# Fitting a nanobody to the helical edge of a DUF190 protein

A surface that mixes charged and oily side chains poses an awkward problem: a binder must cover the nonpolar parts without cutting the charges off from water or a polar partner. The target here, a DUF190 domain-containing protein from the TACK group, offered such a site, with glutamate-rich helical turns beside hydrophobic strand residues. All structures and binding outcomes described here were computed, not measured.

Target sequence: MRTLDMWSLVIRIKRNDTFKGKRVHNMILDILKKGNISGATVWTGVSGYGKRGKSNFQIEGISVNMPLIIEVIDDLEKIESILPEIKEIIGDNGLVTVHKTGVV

Starting nanobody, 120 residues: QVQLVESGGGLVQAGGSLRLSCAASGSTISFFAMGWYRQAPGKQRELVAAIQRSGSTYYGDFVKGRFTISRGNAKNTVYLQMNSLSVEDTAVYYCAAWRIPEGGAIEYYWGQGTQVTVSS

In silico complex, binder last:
């Protein structure tokens, strides 16, 4: 039995982020489905910080914008194909990383 | 180490056409997926078109058949043919190149942008 060489795409955003009036994480999941990505896991962070983590919501007295992490494992060609749409939505307001992995 | 230089922008009347060019140096574009983004003042950047290494293309919903992305590998240049332009297409247009090399990190390069202005 041989392992499959695949790639892990990790997208770090905030839960309440929006792009053109829609929630970013929902838009990302739609992009992944349309790109025939086999599956995605969404994680909720409990806290975090960073230079790129500035809140885009300035609503007094409400709104906690929690970290979200979306992880995808799939073929390199599939991941490369959806990156331009992901970059559009996230811009400089999130973090996108990839690394090679073996799947058993 | 990849440099991208856009050209072909300018002023055009609504209904008109422009052809944008993105000349690459430092590597051949055949190793990359290529694309065009645009950003109007005060607006978020949006994906206009992308072309994969395989030749497969993607267009943003707002393009709807008006624009065509293509590669000129002999000239190491990517093009965006823009037809039926409207005032809403006014923006700075940026060329981008990206790939995921065997070692893992995303390589992502941007040009400086070229202004497209569509007058009514």
């Amino acid at each position: 039995m041989r392992t499959l060489d695949m790639w892990s795409l990790v997208i770090r955003i905030k839960r309440n982020d929006t792009f053109k009036g829609k929630r970013v994480h929902n838009m990302i999941l739609d992009i992944l489905k349309k790109g025939n990505i086999s599956g995605a896991t969404v994680w909720t962070g409990v806290s975090g910080y960073g230079k790129r983590g500035k809140s885009n919501f300035q609503i007094e007295g409400i709104s906690v914008n929690m970290p979200l992490i979306i992880e995808v494992i799939d073929d390199l060609e599939k991941i490369e194909s959806i990156l331009p749409e992901i970059k559009e939505i996230i811009g400089d307001n999130g973090l996108v990383t990839v690394h090679k992995t073996g799947v058993v | 180490q990849v440099q991208l230089v856009e050209s072909g922008g300018g002023l055009v009347q609504a209904g008109g056409s422009l052809r944008l060019s993105c000349a690459a140096s430092g590597s051949t574009i055949s190793f990359f997926a290529m694309g065009w983004y645009r950003q109007a003042p005060g607006k978020q950047r949006e994906l206009v078109a992308a072309i994969q290494r395989s030749g497969s293309t993607y267009y943003g919903d707002f393009v709807k058949g008006r624009f065509t992305i293509s590669r000129g590998n002999a000239k190491n240049t990517v093009y965006l043919q823009m037809n039926s332009l409207s005032v809403e297409d006014t923006a700075v247009y940026y060329c981008a190149a990206w790939r995921i090399p065997e070692g893992g990190a995303i390589e992502y390069y941007w040009g400086q942008g070229t202004q497209v202005t569509v007058s009514s």

Numbering runs sequentially along each chain and follows no antibody scheme. Each step altered the parent, meaning the best nanobody so far, and its changes were carried forward only if predicted binding improved.

In the starting model, the binder's framework lay against target P84, E85 and E88. Of its three binding loops, CDR1 had no steady contact, CDR2 reached target E80, S81 and E85, and CDR3 stretched across the helix to target W7, V96 and V98.

## CDR3 along the helix

Step 1. The modeled complex suggested that I to Q at position 100 loosened binding relative to the parent. The isoleucine had nestled among target W7, L76, E80, L83 and V98, with its backbone hydrogen-bonded to E80. The variant could not be placed reliably, but a polar amide was probably a poor match for this largely oily patch.

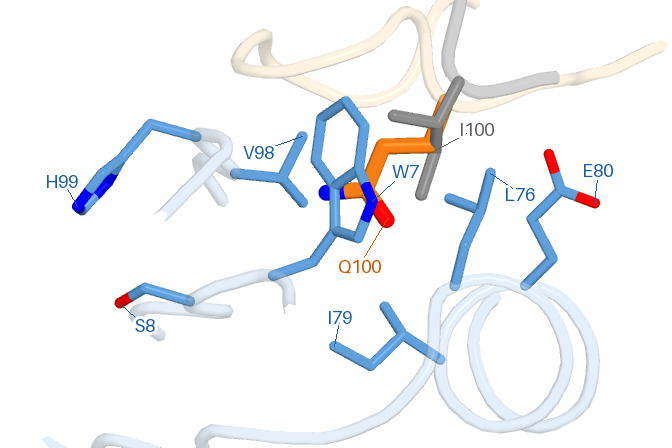
I to Q at position 100, overlaid on the parent's pose, with the old side chain gray, the new one orange, and target residues including W7, L76, E80 and V98 blue. Dashes in these pictures mark polar contacts in a single prediction; the text counts only contacts that most of the models share.

Step 2. Y to G at position 108 seemed unfavorable to predicted binding. The tyrosine had rested against target K87, whose long hydrocarbon stem can support a ring. Glycine offered no side chain to take over, which may be why no dependable binding arrangement emerged.

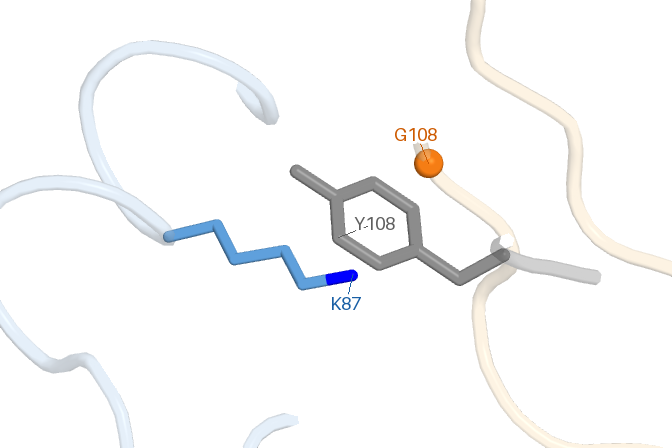
Y to G at position 108, beside target K87.

## CDR1 and CDR2 around target E80

Step 3. Per the model, binding after A to P at position 33 moved sharply upward, and this variant became the parent. The alanine had no steady target contact, the proline only grazed target E80, and binder I100 lost its backbone hydrogen bond to that glutamate. These contacts did not explain the gain. Proline restricts the backbone, so it may have steadied a useful loop shape.

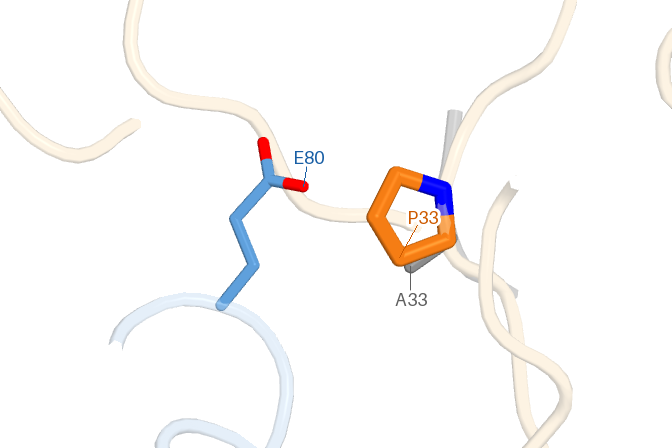
A to P at position 33, with target E80.

Step 4. The variant with Q to M at position 52 was predicted to bind far less tightly than the parent. Glutamine had lain against target S81, whereas the methionine variant had no trustworthy placement. The change traded an amide for a nonpolar thioether of similar reach, but the contacts left the size of the loss unexplained.

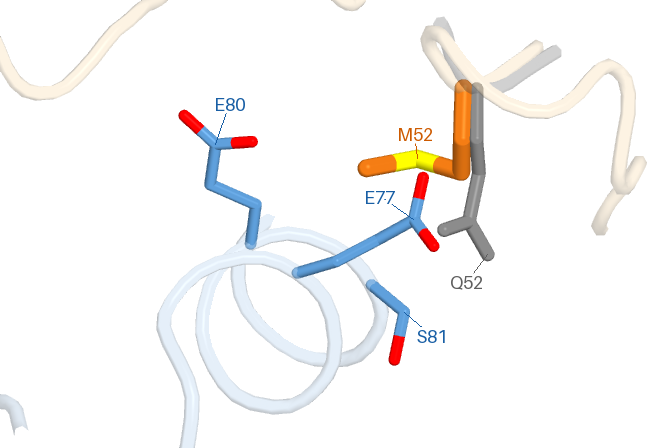
Q to M at position 52, with target E77, E80 and S81.

Step 5. For P to N at position 33, the computed difference in binding was negligible, so proline stayed. Asparagine hydrogen-bonded to target E80, which proline had only brushed, and binder I100 regained its backbone bond to the same residue. Meanwhile, binder Y108 lost a hydrogen bond to the backbone of target L83. The gains and losses may have roughly canceled.

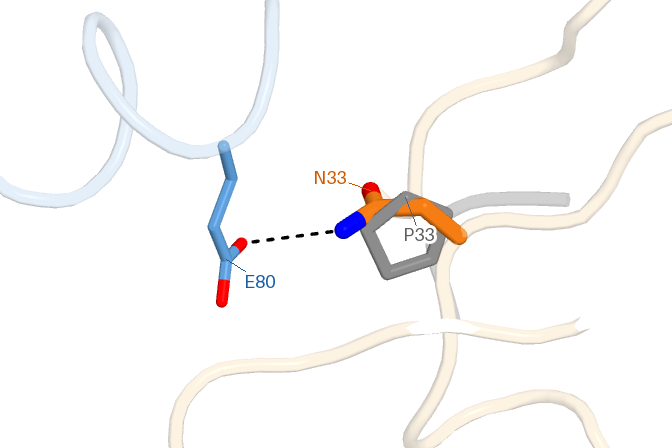
P to N at position 33, with target E80.

## The CDR3 tip by the strands, and neighboring CDR1

Step 6. Modeling suggested that I to L at position 106 greatly loosened binding. Isoleucine had touched target L83, V96 and V98; leucine kept L83 and V96 but lost V98. These side chains have the same size and branch at different carbons, so in this parent shape appeared to matter beyond oiliness alone.

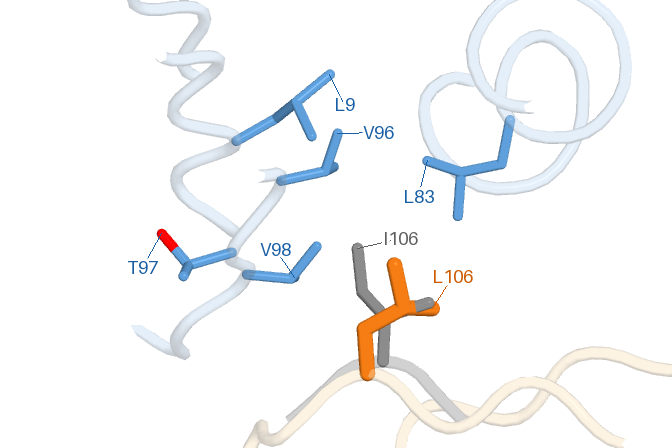
I to L at position 106, with target residues including L83, V96 and V98.

Step 7. G to Q at position 104 appeared, in the model, to work against binding. Both residues merely skimmed target V98, so the added side chain bought no new contact. Glycine can adopt backbone angles that strain other residues, and the loop may have relied on that freedom.

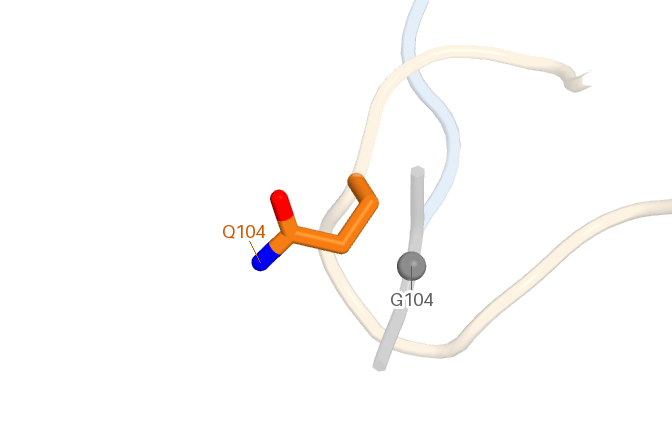
G to Q at position 104, with the parent overlaid on the new pose and no target residue near enough to draw.

Step 8. After A to D at position 105, predicted binding fell steeply. Alanine had made glancing contact with target V98, and the variant found no convincing position on the target. A carboxylate is costly to remove from water, and this nonpolar stretch of strand probably offered little in return.

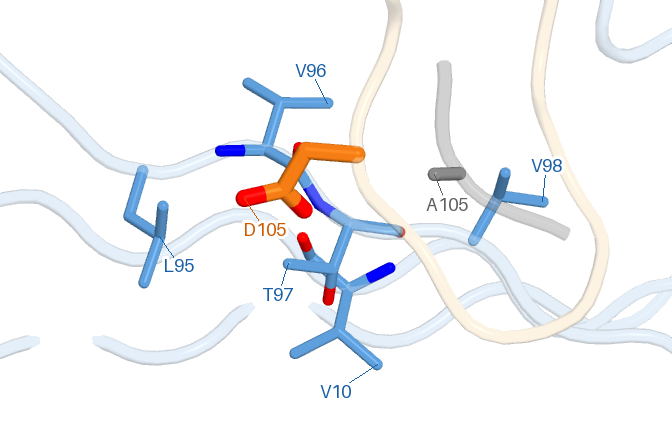
A to D at position 105, overlaid on the parent's pose near target V10, L95, V96, T97 and V98.

Step 9. With P to F at position 101, the complex was predicted to hold far less tightly than the parent's. Proline had only just reached target W7, and the variant's placement was uncertain. So light a contact hardly explained the loss; the bulky ring may have been hard for the loop to accommodate.

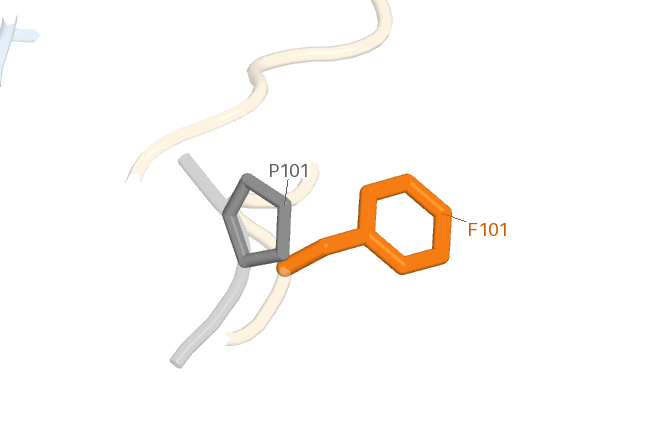
P to F at position 101, with no target residue near enough to draw.

Step 10. The computed effect of G to M at position 104 was a decrease in binding. Methionine, like glycine, stayed at the fringe of target V98. Since polar and nonpolar replacements had both fared worse, the loss of glycine itself seemed the likelier cause.

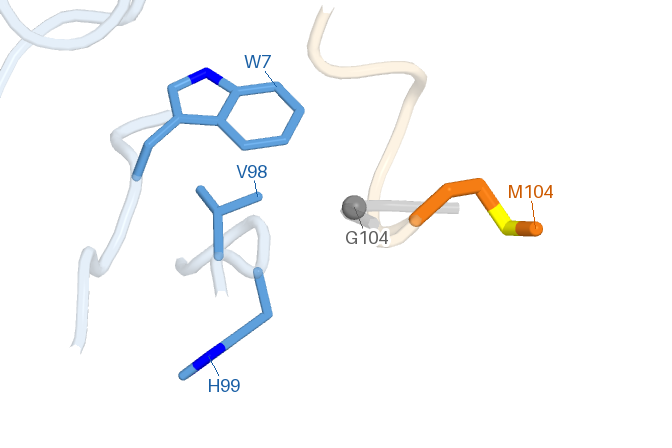
G to M at position 104, with target W7, V98 and H99.

Step 11. The model indicated that P to I at position 33 weakened binding greatly. Proline had lightly touched target E80, while isoleucine gave no reliable complex. Asparagine had been tolerated here, so proline was not essential. A bulky, branched hydrocarbon may have been unwelcome beside the glutamate.

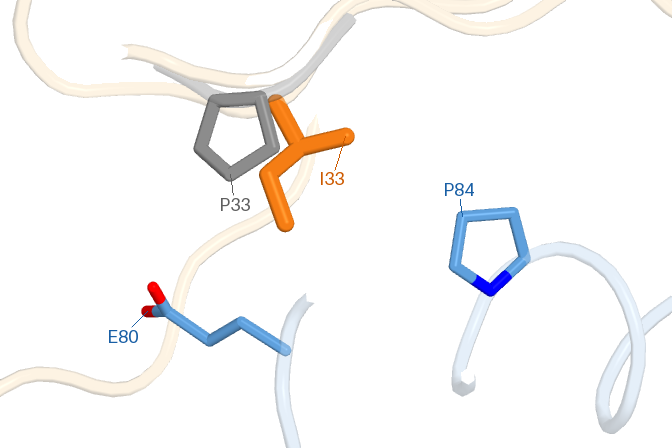
P to I at position 33, with target E80 and P84.

Step 12. G to P at position 104 looked strongly unfavorable to predicted binding. The parent's faint contact with target V98 gave way to an unresolved pose. Proline permits the narrowest range of backbone angles, so this larger loss fitted the idea that the loop needed glycine's flexibility.

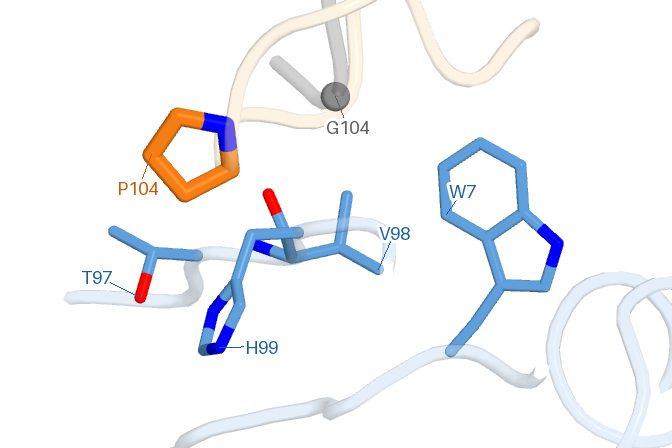
G to P at position 104, overlaid on the parent's pose near target W7, T97, V98 and H99.

## The loops across the helical face

Step 13. Four changes came together: P to N at position 33, Q to M at position 52, I to V at position 100 and P to L at position 101. Per the model, binding moved upward, and all four passed into the new parent.

Binder N33 hydrogen-bonded to target E80, which proline had only grazed. Binder M52 spread across target E77, E80 and S81, where glutamine had met just S81. The smaller V100 gave up target L83 but kept W7, L76, E80 and V98, and its backbone bond to E80 returned. Binder L101, like the proline before it, scarcely reached target W7.

The whole nanobody also shifted. Its Y37 lost a hydrogen bond to the backbone of target P84 and settled against E85, while its Q44 met target M27 and its R45 met target E88. No single change could be credited. Methionine at position 52 had been very damaging alone, so its effect evidently depended on the other changes or the altered pose.

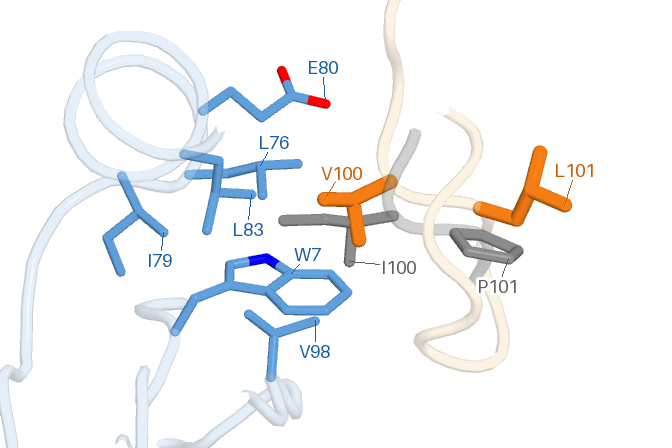
I to V at position 100 and P to L at position 101, with target W7, L76, I79, E80, L83 and V98.

Step 14. A variant combining Y to H at position 58, R to N at position 99, E to M at position 102 and Y to Q at position 108 was predicted to bind about as tightly as the parent, and was not kept. Histidine retained target S81 but lost tyrosine's hydrogen bond and packing with E77. Binder positions 99 and 102 remained marginal to target E80 and W7, respectively. Glutamine only brushed target P84 and K87, where tyrosine had pressed on both and on L83. The thinner contacts did not explain the even result, and opposing effects may have been hidden.

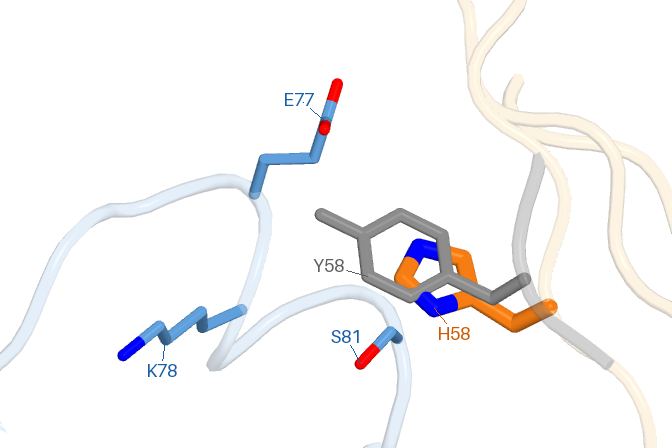
Y to H at position 58, with target E77, K78 and S81.

Step 15. For Y to L at position 108, the computed result was an increase in binding, and leucine joined the parent. It kept tyrosine's contacts with target P84 and K87 while giving up L83, so the gain did not come from touching more residues. A compact aliphatic group may simply have fitted the proline ring and lysine stem better, while still supplying the surface that glycine had lacked.

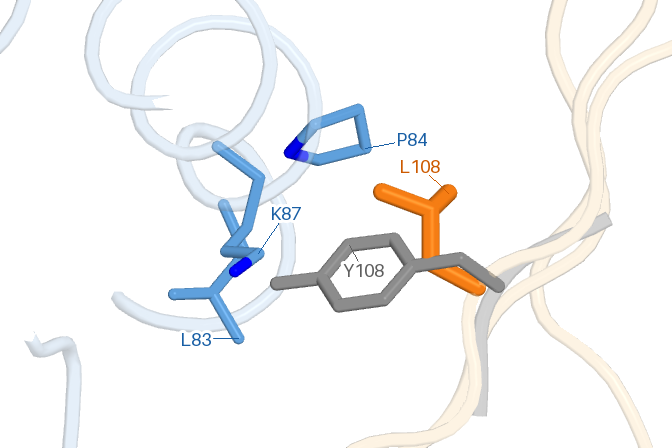
Y to L at position 108, with target L83, P84 and K87.

Step 16. The modeled complex suggested that I to L at position 106 left this parent's binding essentially unchanged, and isoleucine stayed. By now it leaned only on target V98, and leucine exchanged that for a light touch on L83. The same change had been very costly in step 6, perhaps because isoleucine then carried more of the interface.

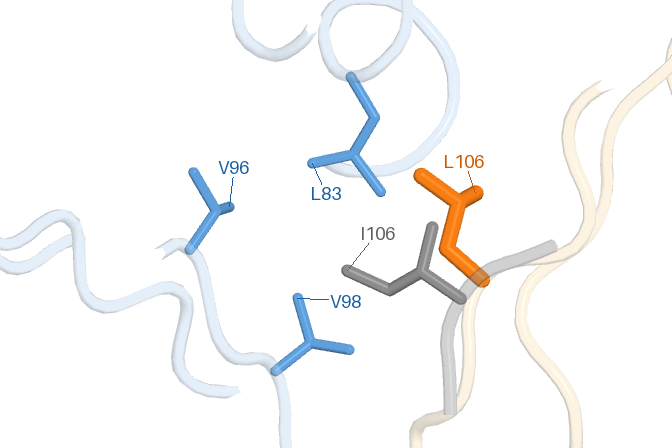
I to L at position 106, with target L83, V96 and V98.

Step 17. Together, N to V at position 33, Y to K at position 58, R to H at position 99 and G to S at position 104 seemed detrimental to predicted binding. Valine lay against target E80 without asparagine's hydrogen bond. Lysine gave up tyrosine's hold on target E77, instead bonding to the backbone of S81 and forming a salt bridge with E85. Histidine lost arginine's faint contact with target E80, and serine added only a slight touch on target H99.

The pose shifted too, restoring a salt bridge between binder E46 and target K20 but parting binder R45 from target E88. New charge pairs thus did not guarantee a gain. Earlier steps cast suspicion on positions 33 and 104, though neither was isolated here.

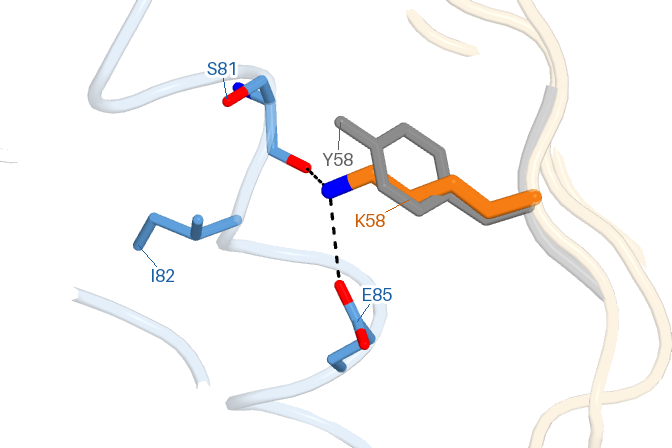
Y to K at position 58, with the parent overlaid on the new pose near target S81, I82 and E85.

Step 18. After Y to N at position 58, modeled binding moved neither up nor down appreciably, and tyrosine stayed. Asparagine lost the hydrogen bond and packing with target E77 and only skimmed S81. As step 14 had hinted, the tyrosine's contacts appeared dispensable.

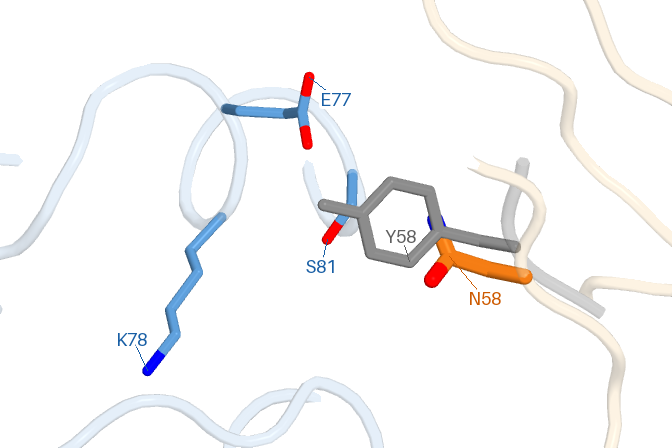
Y to N at position 58, with target E77, K78 and S81.

## The interface as a whole

The best design came from step 15. It carried N33, M52, V100, L101 and L108, had a confidently modeled interface, and was predicted to bind far better than the starting nanobody.

Final sequence: QVQLVESGGGLVQAGGSLRLSCAASGSTISFFNMGWYRQAPGKQRELVAAIMRSGSTYYGDFVKGRFTISRGNAKNTVYLQMNSLSVEDTAVYYCAAWRVLEGGAIELYWGQGTQVTVSS

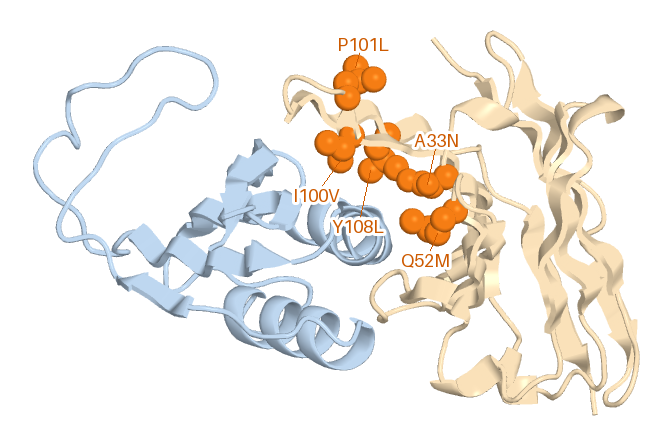
The final complex, with the target pale blue, the binder pale orange and side chains that differ from the start shown as orange spheres.

The predictions favored polar partners for the target's glutamates. Target E80 received hydrogen bonds from binder N33 and the V100 backbone, plus a salt bridge from R53, while binder W98 bonded to its backbone. Binder S54, S56 and the replaceable Y58 bonded to target E77. Framework residues Y37, R45, L47 and W110 covered target P84, E85 and E88, although no step tested them.

Alongside these, the predictions favored moderately sized nonpolar side chains: valine or isoleucine at binder position 100 against target W7, L76 and V98, isoleucine at 106 by V98, and leucine at 108 over P84 and K87. Binder position 33 did best with proline or asparagine and 104 with glycine, while methionine at 52 was favored only with its accompanying changes. The binder substitutions to avoid, by these predictions, were glutamine at 100, aspartate at 105, phenylalanine at 101, isoleucine at 33, glycine at 108 and every tested replacement of glycine at 104.